Substitutions in an antibody Fv directed at a Gp16 family phage-associated protein

The target, a Gp16 family phage-associated protein from Burkholderiaceae: MALKTLEEVRAEFDRCGVSVSSWAVKHGIPRNIVNGVLQGRLKGKRGHAHNAAVLLGLKDGVVNREEAREPDLCEVLPAREG

The starting Fv: VH: QVQLQESGPGLVKPSETLSLTCTVSGFSIDDYFWHWVRQAPGKGLEWLGVIYDKGYTEYNTPFTSRLTISVDTSKNQFSLKLSSVTAADTAVYYCARADDQVIDHWGQGTLVTVSS VL: EIVLTQSPDFQSVTPKEKVTITCRASQSVGRFLHWYQQKPDQSPKLLIKHASTLESGIPSRFSGSGSGTDFTLTINSLEAEDAATYYCQQNFDSPFTFGQGTKLEIK

Predicted structure:
Amino acid sequence: MALKTLEEVRAEFDRCGVSVSSWAVKHGIPRNIVNGVLQGRLKGKRGHAHNAAVLLGLKDGVVNREEAREPDLCEVLPAREG
Amino acid sequence: QVQLQESGPGLVKPSETLSLTCTVSGFSIDDYFWHWVRQAPGKGLEWLGVIYDKGYTEYNTPFTSRLTISVDTSKNQFSLKLSSVTAADTAVYYCARADDQVIDHWGQGTLVTVSS
Amino acid sequence: EIVLTQSPDFQSVTPKEKVTITCRASQSVGRFLHWYQQKPDQSPKLLIKHASTLESGIPSRFSGSGSGTDFTLTINSLEAEDAATYYCQQNFDSPFTFGQGTKLEIK
């Protein structure tokens, strides 16, 4: 799978009209962390920042579930086409 | 064991800059997020700001023009500078570590008095 | 800014009683609400993270519940050493905020 750039991910939020806040609530990640990842201000090494980076397609990895939520292919982050 | 120790002058004159350093032992400063929190005598806790693992900072709204938080990774330290202080800035200042943005360790606190 | 309002501000309690402290957020913080204990002349100490997860080393008589806007800290059989001020704190969004505190005293 090809990783996305920050610019691509931000453009997807705009295209789908989904707010960072609603995405954060849906995935159980603090809004400040999601925003920090989207601004390129966090390394995304572990915890919620890591999970956000993976779910957004910015990092290859496995989501660490402290409070399990099903990963959702949302309209903001379109599914990878086969 | 994580140990956080605030250091700096306990007395600062009005209009000058309050400057504090937090020395971190037991962990690399690069692996966590670092906060400053203060508490005026007899009052509640007031969040001041945080520095993240890429050096980005966030400050509480009243402090955005006066507050600077910075990191010196070579000394395993982070610091606070608060400019143009008044008596209202008299407080105990705490440095704190956050793991995944949950503050889980606090320094012992240092009282800073702003007085002529 | 997310305002956290605790209730009560102050409570005088008898040892062995159950104590309940509430925290209400002005908007949803999900589960990103944490509880701290501060004894006189001491630094705050983390008790409960993410609404209900007990921090390591904290006695099991402490518990937390809630999500969204309404949260509760419970002490099931108060000990004398629990006399302290208790704060809720949210880290869902910046600026991070604390409740005004709830002071517990022993009768």

The site lies mainly between target residues 21 and 49. At one end are P30, R31 and N32, where a loop enters a helix. At the other is a basic loop running through R41, L42, K43, G44, K45 and R46. In the starting design, the light chain (LC) sits against the first region, while the heavy chain (HC) covers the basic loop and reaches across to N32. Antibody residues carry the prefix HC or LC and are numbered sequentially along each chain, and residues without a prefix belong to the target.

All structures and effects on binding described here come from computation, and none has been measured. Each variant is made from and compared with the reference, the best design so far, which is initially the starting Fv.

The first variant combines HC D30→S with HC D53→E, and it comes out far behind in the prediction. In the reference, HC D30 in CDR-H1 only grazes K45, while HC D53 in CDR-H2 lies against K43 and hydrogen bonds to its backbone. The variant cannot be placed reliably on the target, so there are no new contacts to explain the result. Neither substitution is kept.

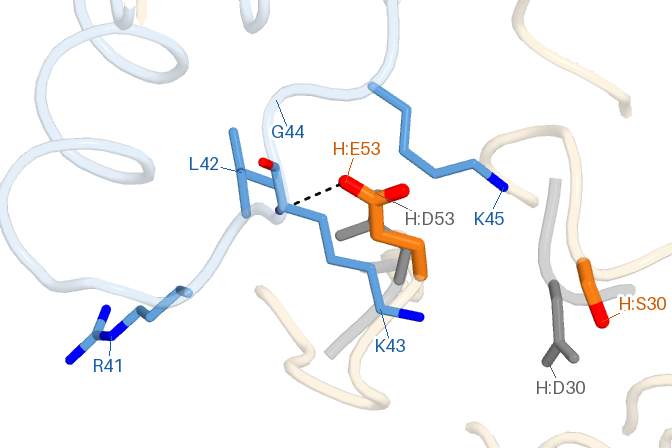
HC D53→E and HC D30→S beside target residues R41 to K45, with old side chains in gray, new ones in orange and the target's residues in blue. Here and below, any dashes link polar atoms that lie close in one sampled model; the text counts only contacts that most of the models share.

With HC F33→D, HC Q101→N and LC N91→V together, predicted affinity increases. HC F33 rests against L42, whereas the aspartate replacing it forms a salt bridge with R46. In CDR-H3, HC Q101 contacts I33, and the shorter asparagine instead hydrogen bonds to N32. LC N91 makes a backbone hydrogen bond to N32, but the valine only brushes P30 and N32.

Nearby contacts shift too. HC Y52 gains contact with I33, HC Y56 reaches L42, and HC E58 hydrogen bonds to N32. Lost are the salt bridge from HC D31 to K45, the packing of HC Y32 against R46, and the bond from HC D53 to the K43 backbone. An acid beside R46 and new polar partners for N32 plausibly outweigh these losses, although no single substitution can take the credit. This variant becomes the reference.

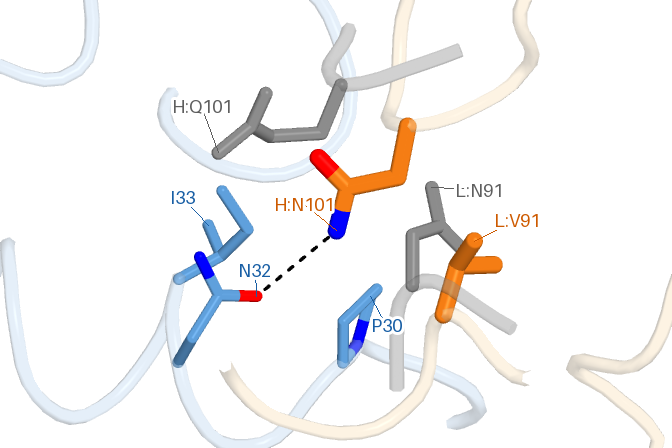
HC Q101→N and LC N91→V with target residues P30, N32 and I33.

HC D30→S and HC D53→E are now made in the new reference, and the variant is predicted to bind more tightly. HC D30 has no steady contact here, and the serine only skims R46. HC D53 scarcely reaches K45 and R46, but glutamate, longer by one methylene, lies along L42, K43 and K45 and hydrogen bonds to the backbone of K43 and G44. The extra reach is a likely explanation, though the two substitutions are not separated. Both are carried forward. A pair that fails in one background can thus help once the surrounding residues have changed.

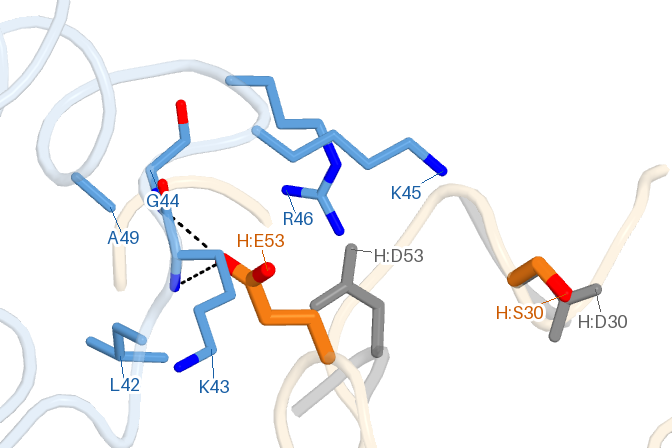
HC D53→E and HC D30→S with target residues L42 to R46 and A49.

HC K54→L is predicted to diminish binding sharply. The lysine makes only glancing contact with K43. Leucine settles against that residue, but the neighbouring HC E53 loses its hydrogen bond to the G44 backbone. The added nonpolar contact may come at the cost of the glutamate's fit to the loop, and the lysine stays.

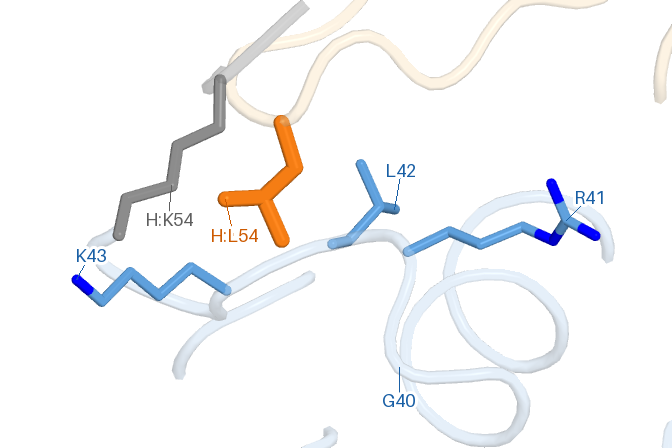
HC K54→L with target residues G40 to K43.

The variant carrying HC Y56→F is predicted to bind much more weakly. Tyrosine lies against G36, R41 and L42, and without the hydroxyl the ring keeps only R41 and L42. HC K54 gains contact with K43, while HC E53 loses both its packing there and its bond to G44, and HC E58 no longer rests against N32. In this background, a small deletion appears to unsettle much of CDR-H2. The reference is unchanged.

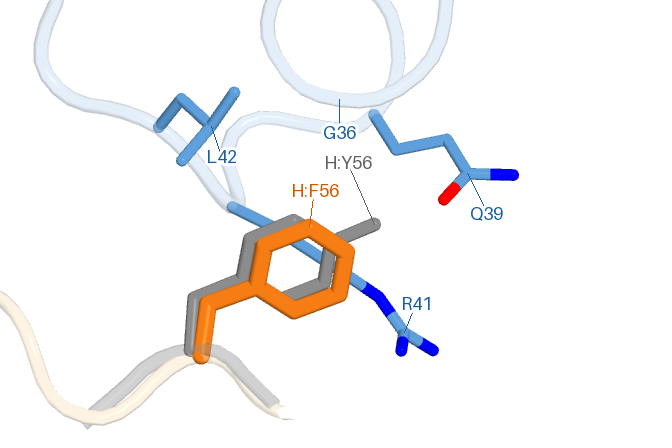
HC Y56→F with target residues G36, Q39, R41 and L42.

Combining HC E58→N, LC V91→S and LC D93→W greatly decreases predicted affinity. In the reference, HC E58 hydrogen bonds to N32, and LC V91 is at the margin of contact. LC D93 forms a salt bridge with R31 and hydrogen bonds to the N32 backbone. No dependable structure emerges for the variant complex. Removing two acids that face a basic site is a plausible cause, but the blame cannot be apportioned, and all three substitutions are dropped.

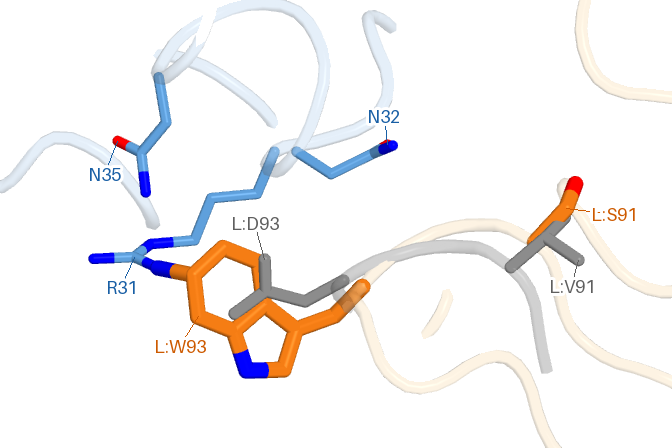
LC D93→W and LC V91→S with target residues R31, N32 and N35.

LC F96→Q, in CDR-L3, puts the design far behind in the prediction. The phenylalanine ring sits against N32, which the glutamine hardly reaches, and LC D93 loses its hydrogen bond to the N32 backbone. Although N32 is polar, it seems better served here by a rigid surface than by a flexible amide. The phenylalanine is retained.

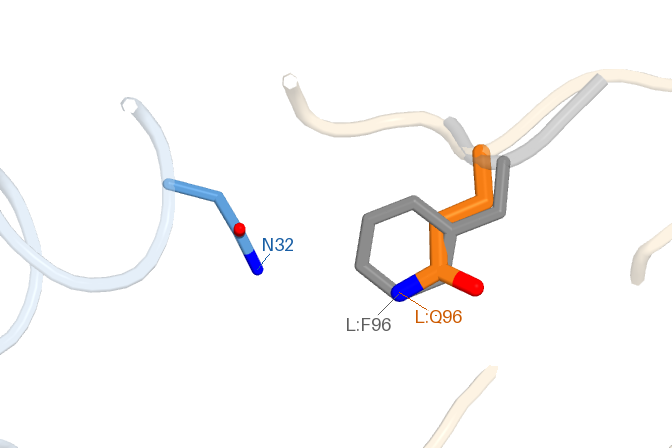
LC F96→Q with target residue N32.

Predicted affinity decreases steeply with LC F92→V. The phenylalanine spreads over A24, V25, P30 and R31, while its main chain hydrogen bonds to the backbone of R31 and N32. Valine preserves only the backbone bond to R31. Across the interface, HC K54 and HC N101 pick up contacts, but HC Y52, HC Y56 and HC E58 each lose some packing. Valine is probably too short to cover this largely nonpolar patch, so being hydrophobic is not enough. The substitution is discarded.

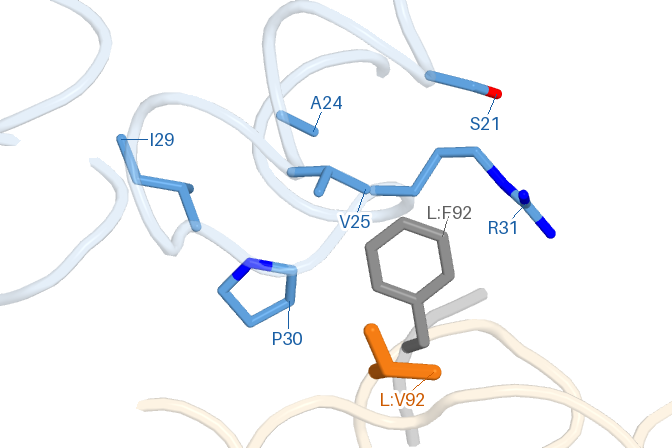
LC F92→V with target residues S21, A24, V25, I29, P30 and R31.

A variant with HC D31→S, HC T57→S and LC F32→Y is predicted to bind far more weakly. HC D31 makes a backbone hydrogen bond to R46, which fades to a slight contact with serine. HC T57 has no steady partner, and its replacement just grazes R41. LC Y32 keeps the phenylalanine's contacts with G28, I29 and P30 and adds hydrogen bonds to the backbone of G28 and I29. However, HC E53 loses its bond to G44, and LC F92 its backbone bond to N32. The new bonds apparently fail to repay those lost, though the responsible substitution cannot be identified. None is kept.

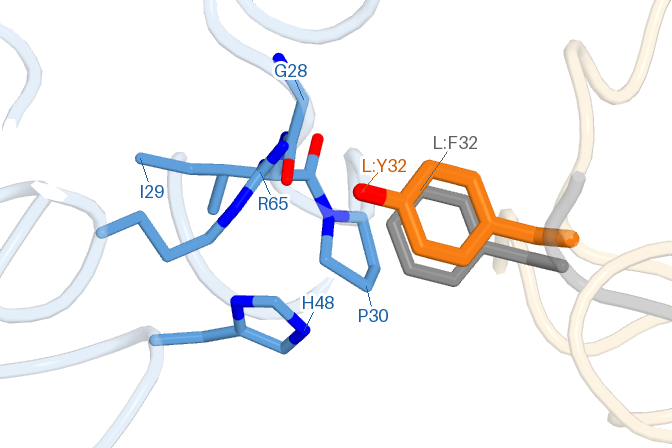
LC F32→Y with target residues G28, I29, P30, H48 and R65.

HC E58→F is predicted to diminish binding greatly. Glutamate both touches N32 and hydrogen bonds to it, whereas phenylalanine can offer only the packing. HC K54 gains contact with K43 and HC Y56 bonds to Q39, but the bonds from HC E53 to G44 and from LC F92 to N32 disappear. The result suggests that N32 needs a hydrogen-bonding partner on this side, and the glutamate remains.

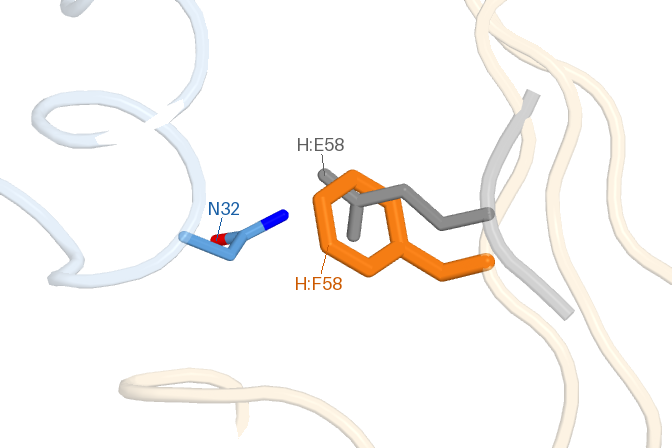
HC E58→F with target residue N32.

With HC Y52→W, the design comes out far behind in the prediction. The tyrosine links the two ends of the site, hydrogen bonding to N32 while lying against I33 and L42. Tryptophan, despite its size, makes only faint contact with N32. HC K54 gains contact with K43, but HC E53 loses its hold on L42 and G44, and HC E58 its packing against N32. The indole lacks the hydroxyl and probably fits the space poorly, so the reference keeps its tyrosine.

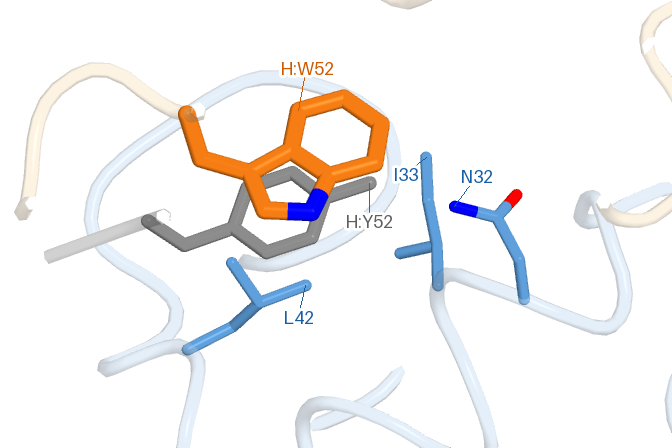
HC Y52→W with target residues N32, I33 and L42.

HC G55→E is predicted to boost binding. Neither the glycine nor the glutamate makes steady contact with the target, so direct contacts do not explain the gain. Nearby, HC E53 acquires a hydrogen bond to the K45 backbone. Replacing glycine may stiffen CDR-H2 in a useful shape, and the added negative charge may complement the basic loop from a distance. This variant becomes the reference.

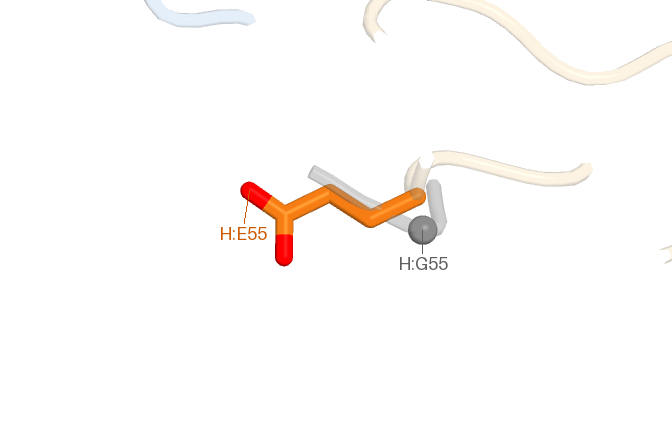
HC G55→E, with no target residue near enough to be drawn.

HC E53→D, HC N101→Q and LC V91→N restore three starting residues, and predicted affinity decreases by a wide margin. HC E53 runs along the basic loop, bonding to the backbone of K43, G44 and K45. Aspartate gives this up for a salt bridge with R46, while HC D99 loses its own bridge to that arginine. HC Q101 touches P30 and I33 in place of the asparagine's bond to N32, and LC N91 is as peripheral as the valine. HC Y56 also loses G36. The lost hydrogen bonds suggest that side-chain length matters at both HC positions, although the effects are not isolated. The reference stands.

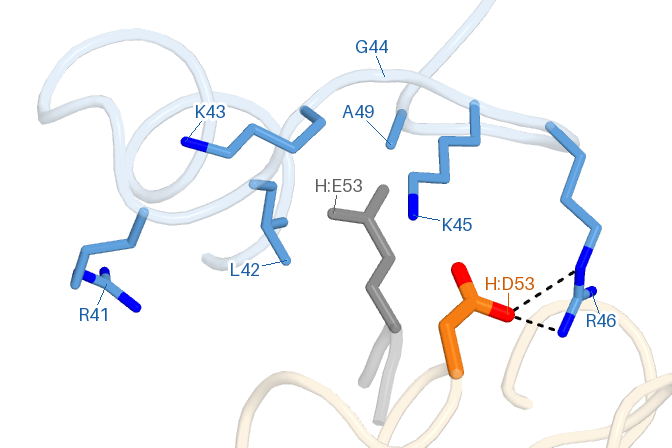
HC E53→D with target residues R41 to R46 and A49.

Together, HC Y32→G, HC Y56→F and HC D99→F leave predicted affinity about the same. HC Y32 bonds to R46 through its backbone, which glycine can do as well. HC F56 keeps the tyrosine's contacts with G36, R41 and L42. HC F99 gives up the aspartate's salt bridge with R46 and finds no steady partner, and HC E58 loses its packing against N32. HC Y56→F was very costly alone, but here the G36 contact and the bonds of HC E53 survive. Either HC E55 or the accompanying substitutions could account for the difference. With no gain, the variant is not adopted.

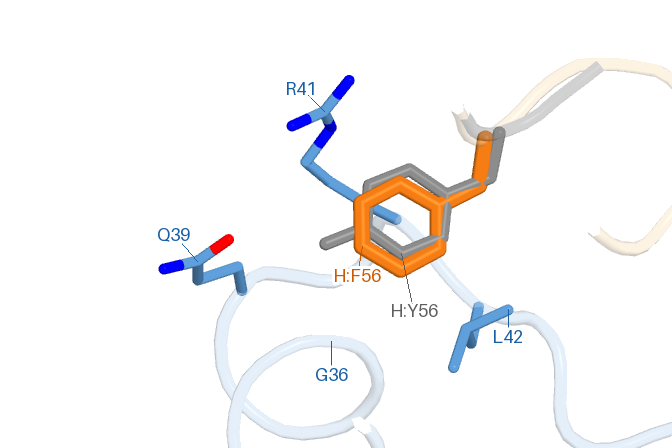
HC Y56→F in this variant, with target residues G36, Q39, R41 and L42.

The variant bearing HC D31→Q, HC D99→Y and HC N101→W is predicted to bind much more weakly. In the reference, HC D31 makes a backbone hydrogen bond to R46, HC D99 forms a salt bridge with it, and HC N101 bonds to N32. The variant has no reliably modelled position on the target. Since the preceding variant tolerates an aromatic ring in place of HC D99, crowding of N32 by tryptophan is a reasonable suspicion, but it remains untested. The substitutions are rejected.

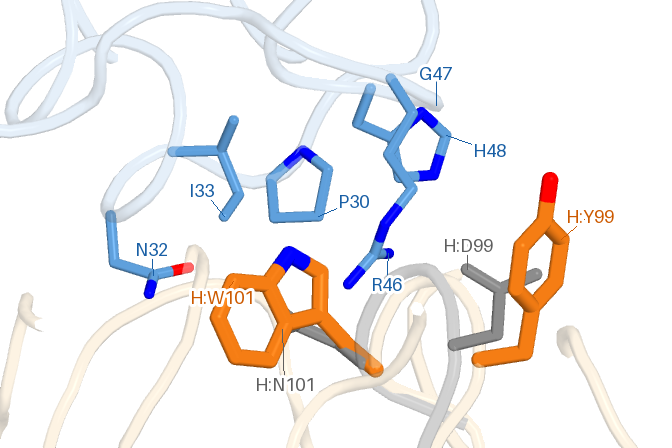
HC N101→W and HC D99→Y laid onto the reference's pose, with target residues P30, N32, I33, R46, G47 and H48.

The best design overall is the reference established by HC G55→E. It also carries HC D30→S, HC F33→D, HC D53→E, HC Q101→N and LC N91→V. It comes out far ahead of the starting Fv in the prediction, and its interface is modelled with confidence.

The final Fv: VH: QVQLQESGPGLVKPSETLSLTCTVSGFSISDYDWHWVRQAPGKGLEWLGVIYEKEYTEYNTPFTSRLTISVDTSKNQFSLKLSSVTAADTAVYYCARADDNVIDHWGQGTLVTVSS VL: EIVLTQSPDFQSVTPKEKVTITCRASQSVGRFLHWYQQKPDQSPKLLIKHASTLESGIPSRFSGSGSGTDFTLTINSLEAEDAATYYCQQVFDSPFTFGQGTKLEIK

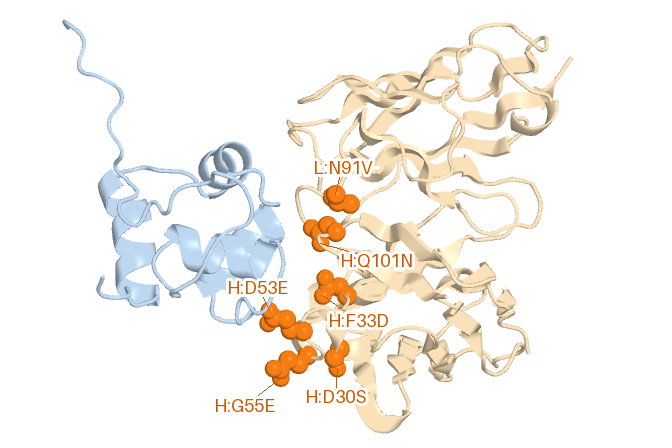
The whole final complex, with the target in pale blue, the Fv in pale orange and the side chains that differ from the start as orange spheres.

Against the basic loop, the predictions favor an acidic heavy-chain surface with suitable reach. HC D33 and HC D99 pair with R46, although the latter can be lost in at least one combination, and HC D31 and HC Y32 hold the same arginine through their backbones. With HC D33, HC N101 and LC V91 in place, HC E53 reaches the backbone from K43 to K45, and HC E55 helps without touching the target. Around N32, the predictions favor hydrogen bonds from HC Y52, HC E58 and the compact HC N101, with the ring of LC F96 alongside and the acid of LC D93 paired with R31. Aromatic rings supply the broad packing: LC F92 over A24, V25 and P30, LC F32 over G28 to P30, and HC Y56 against G36, R41 and L42, where tyrosine is the safer choice.

The predictions disfavor bulkier rings in place of the polar partners of N32, smaller or more flexible residues in place of LC F92 and LC F96, and leucine in place of HC K54. Many of the losing variants break the bond from HC E53 to the G44 backbone, even from a distance, so a new contact should be weighed against what it disturbs elsewhere and judged in the background where it will be used.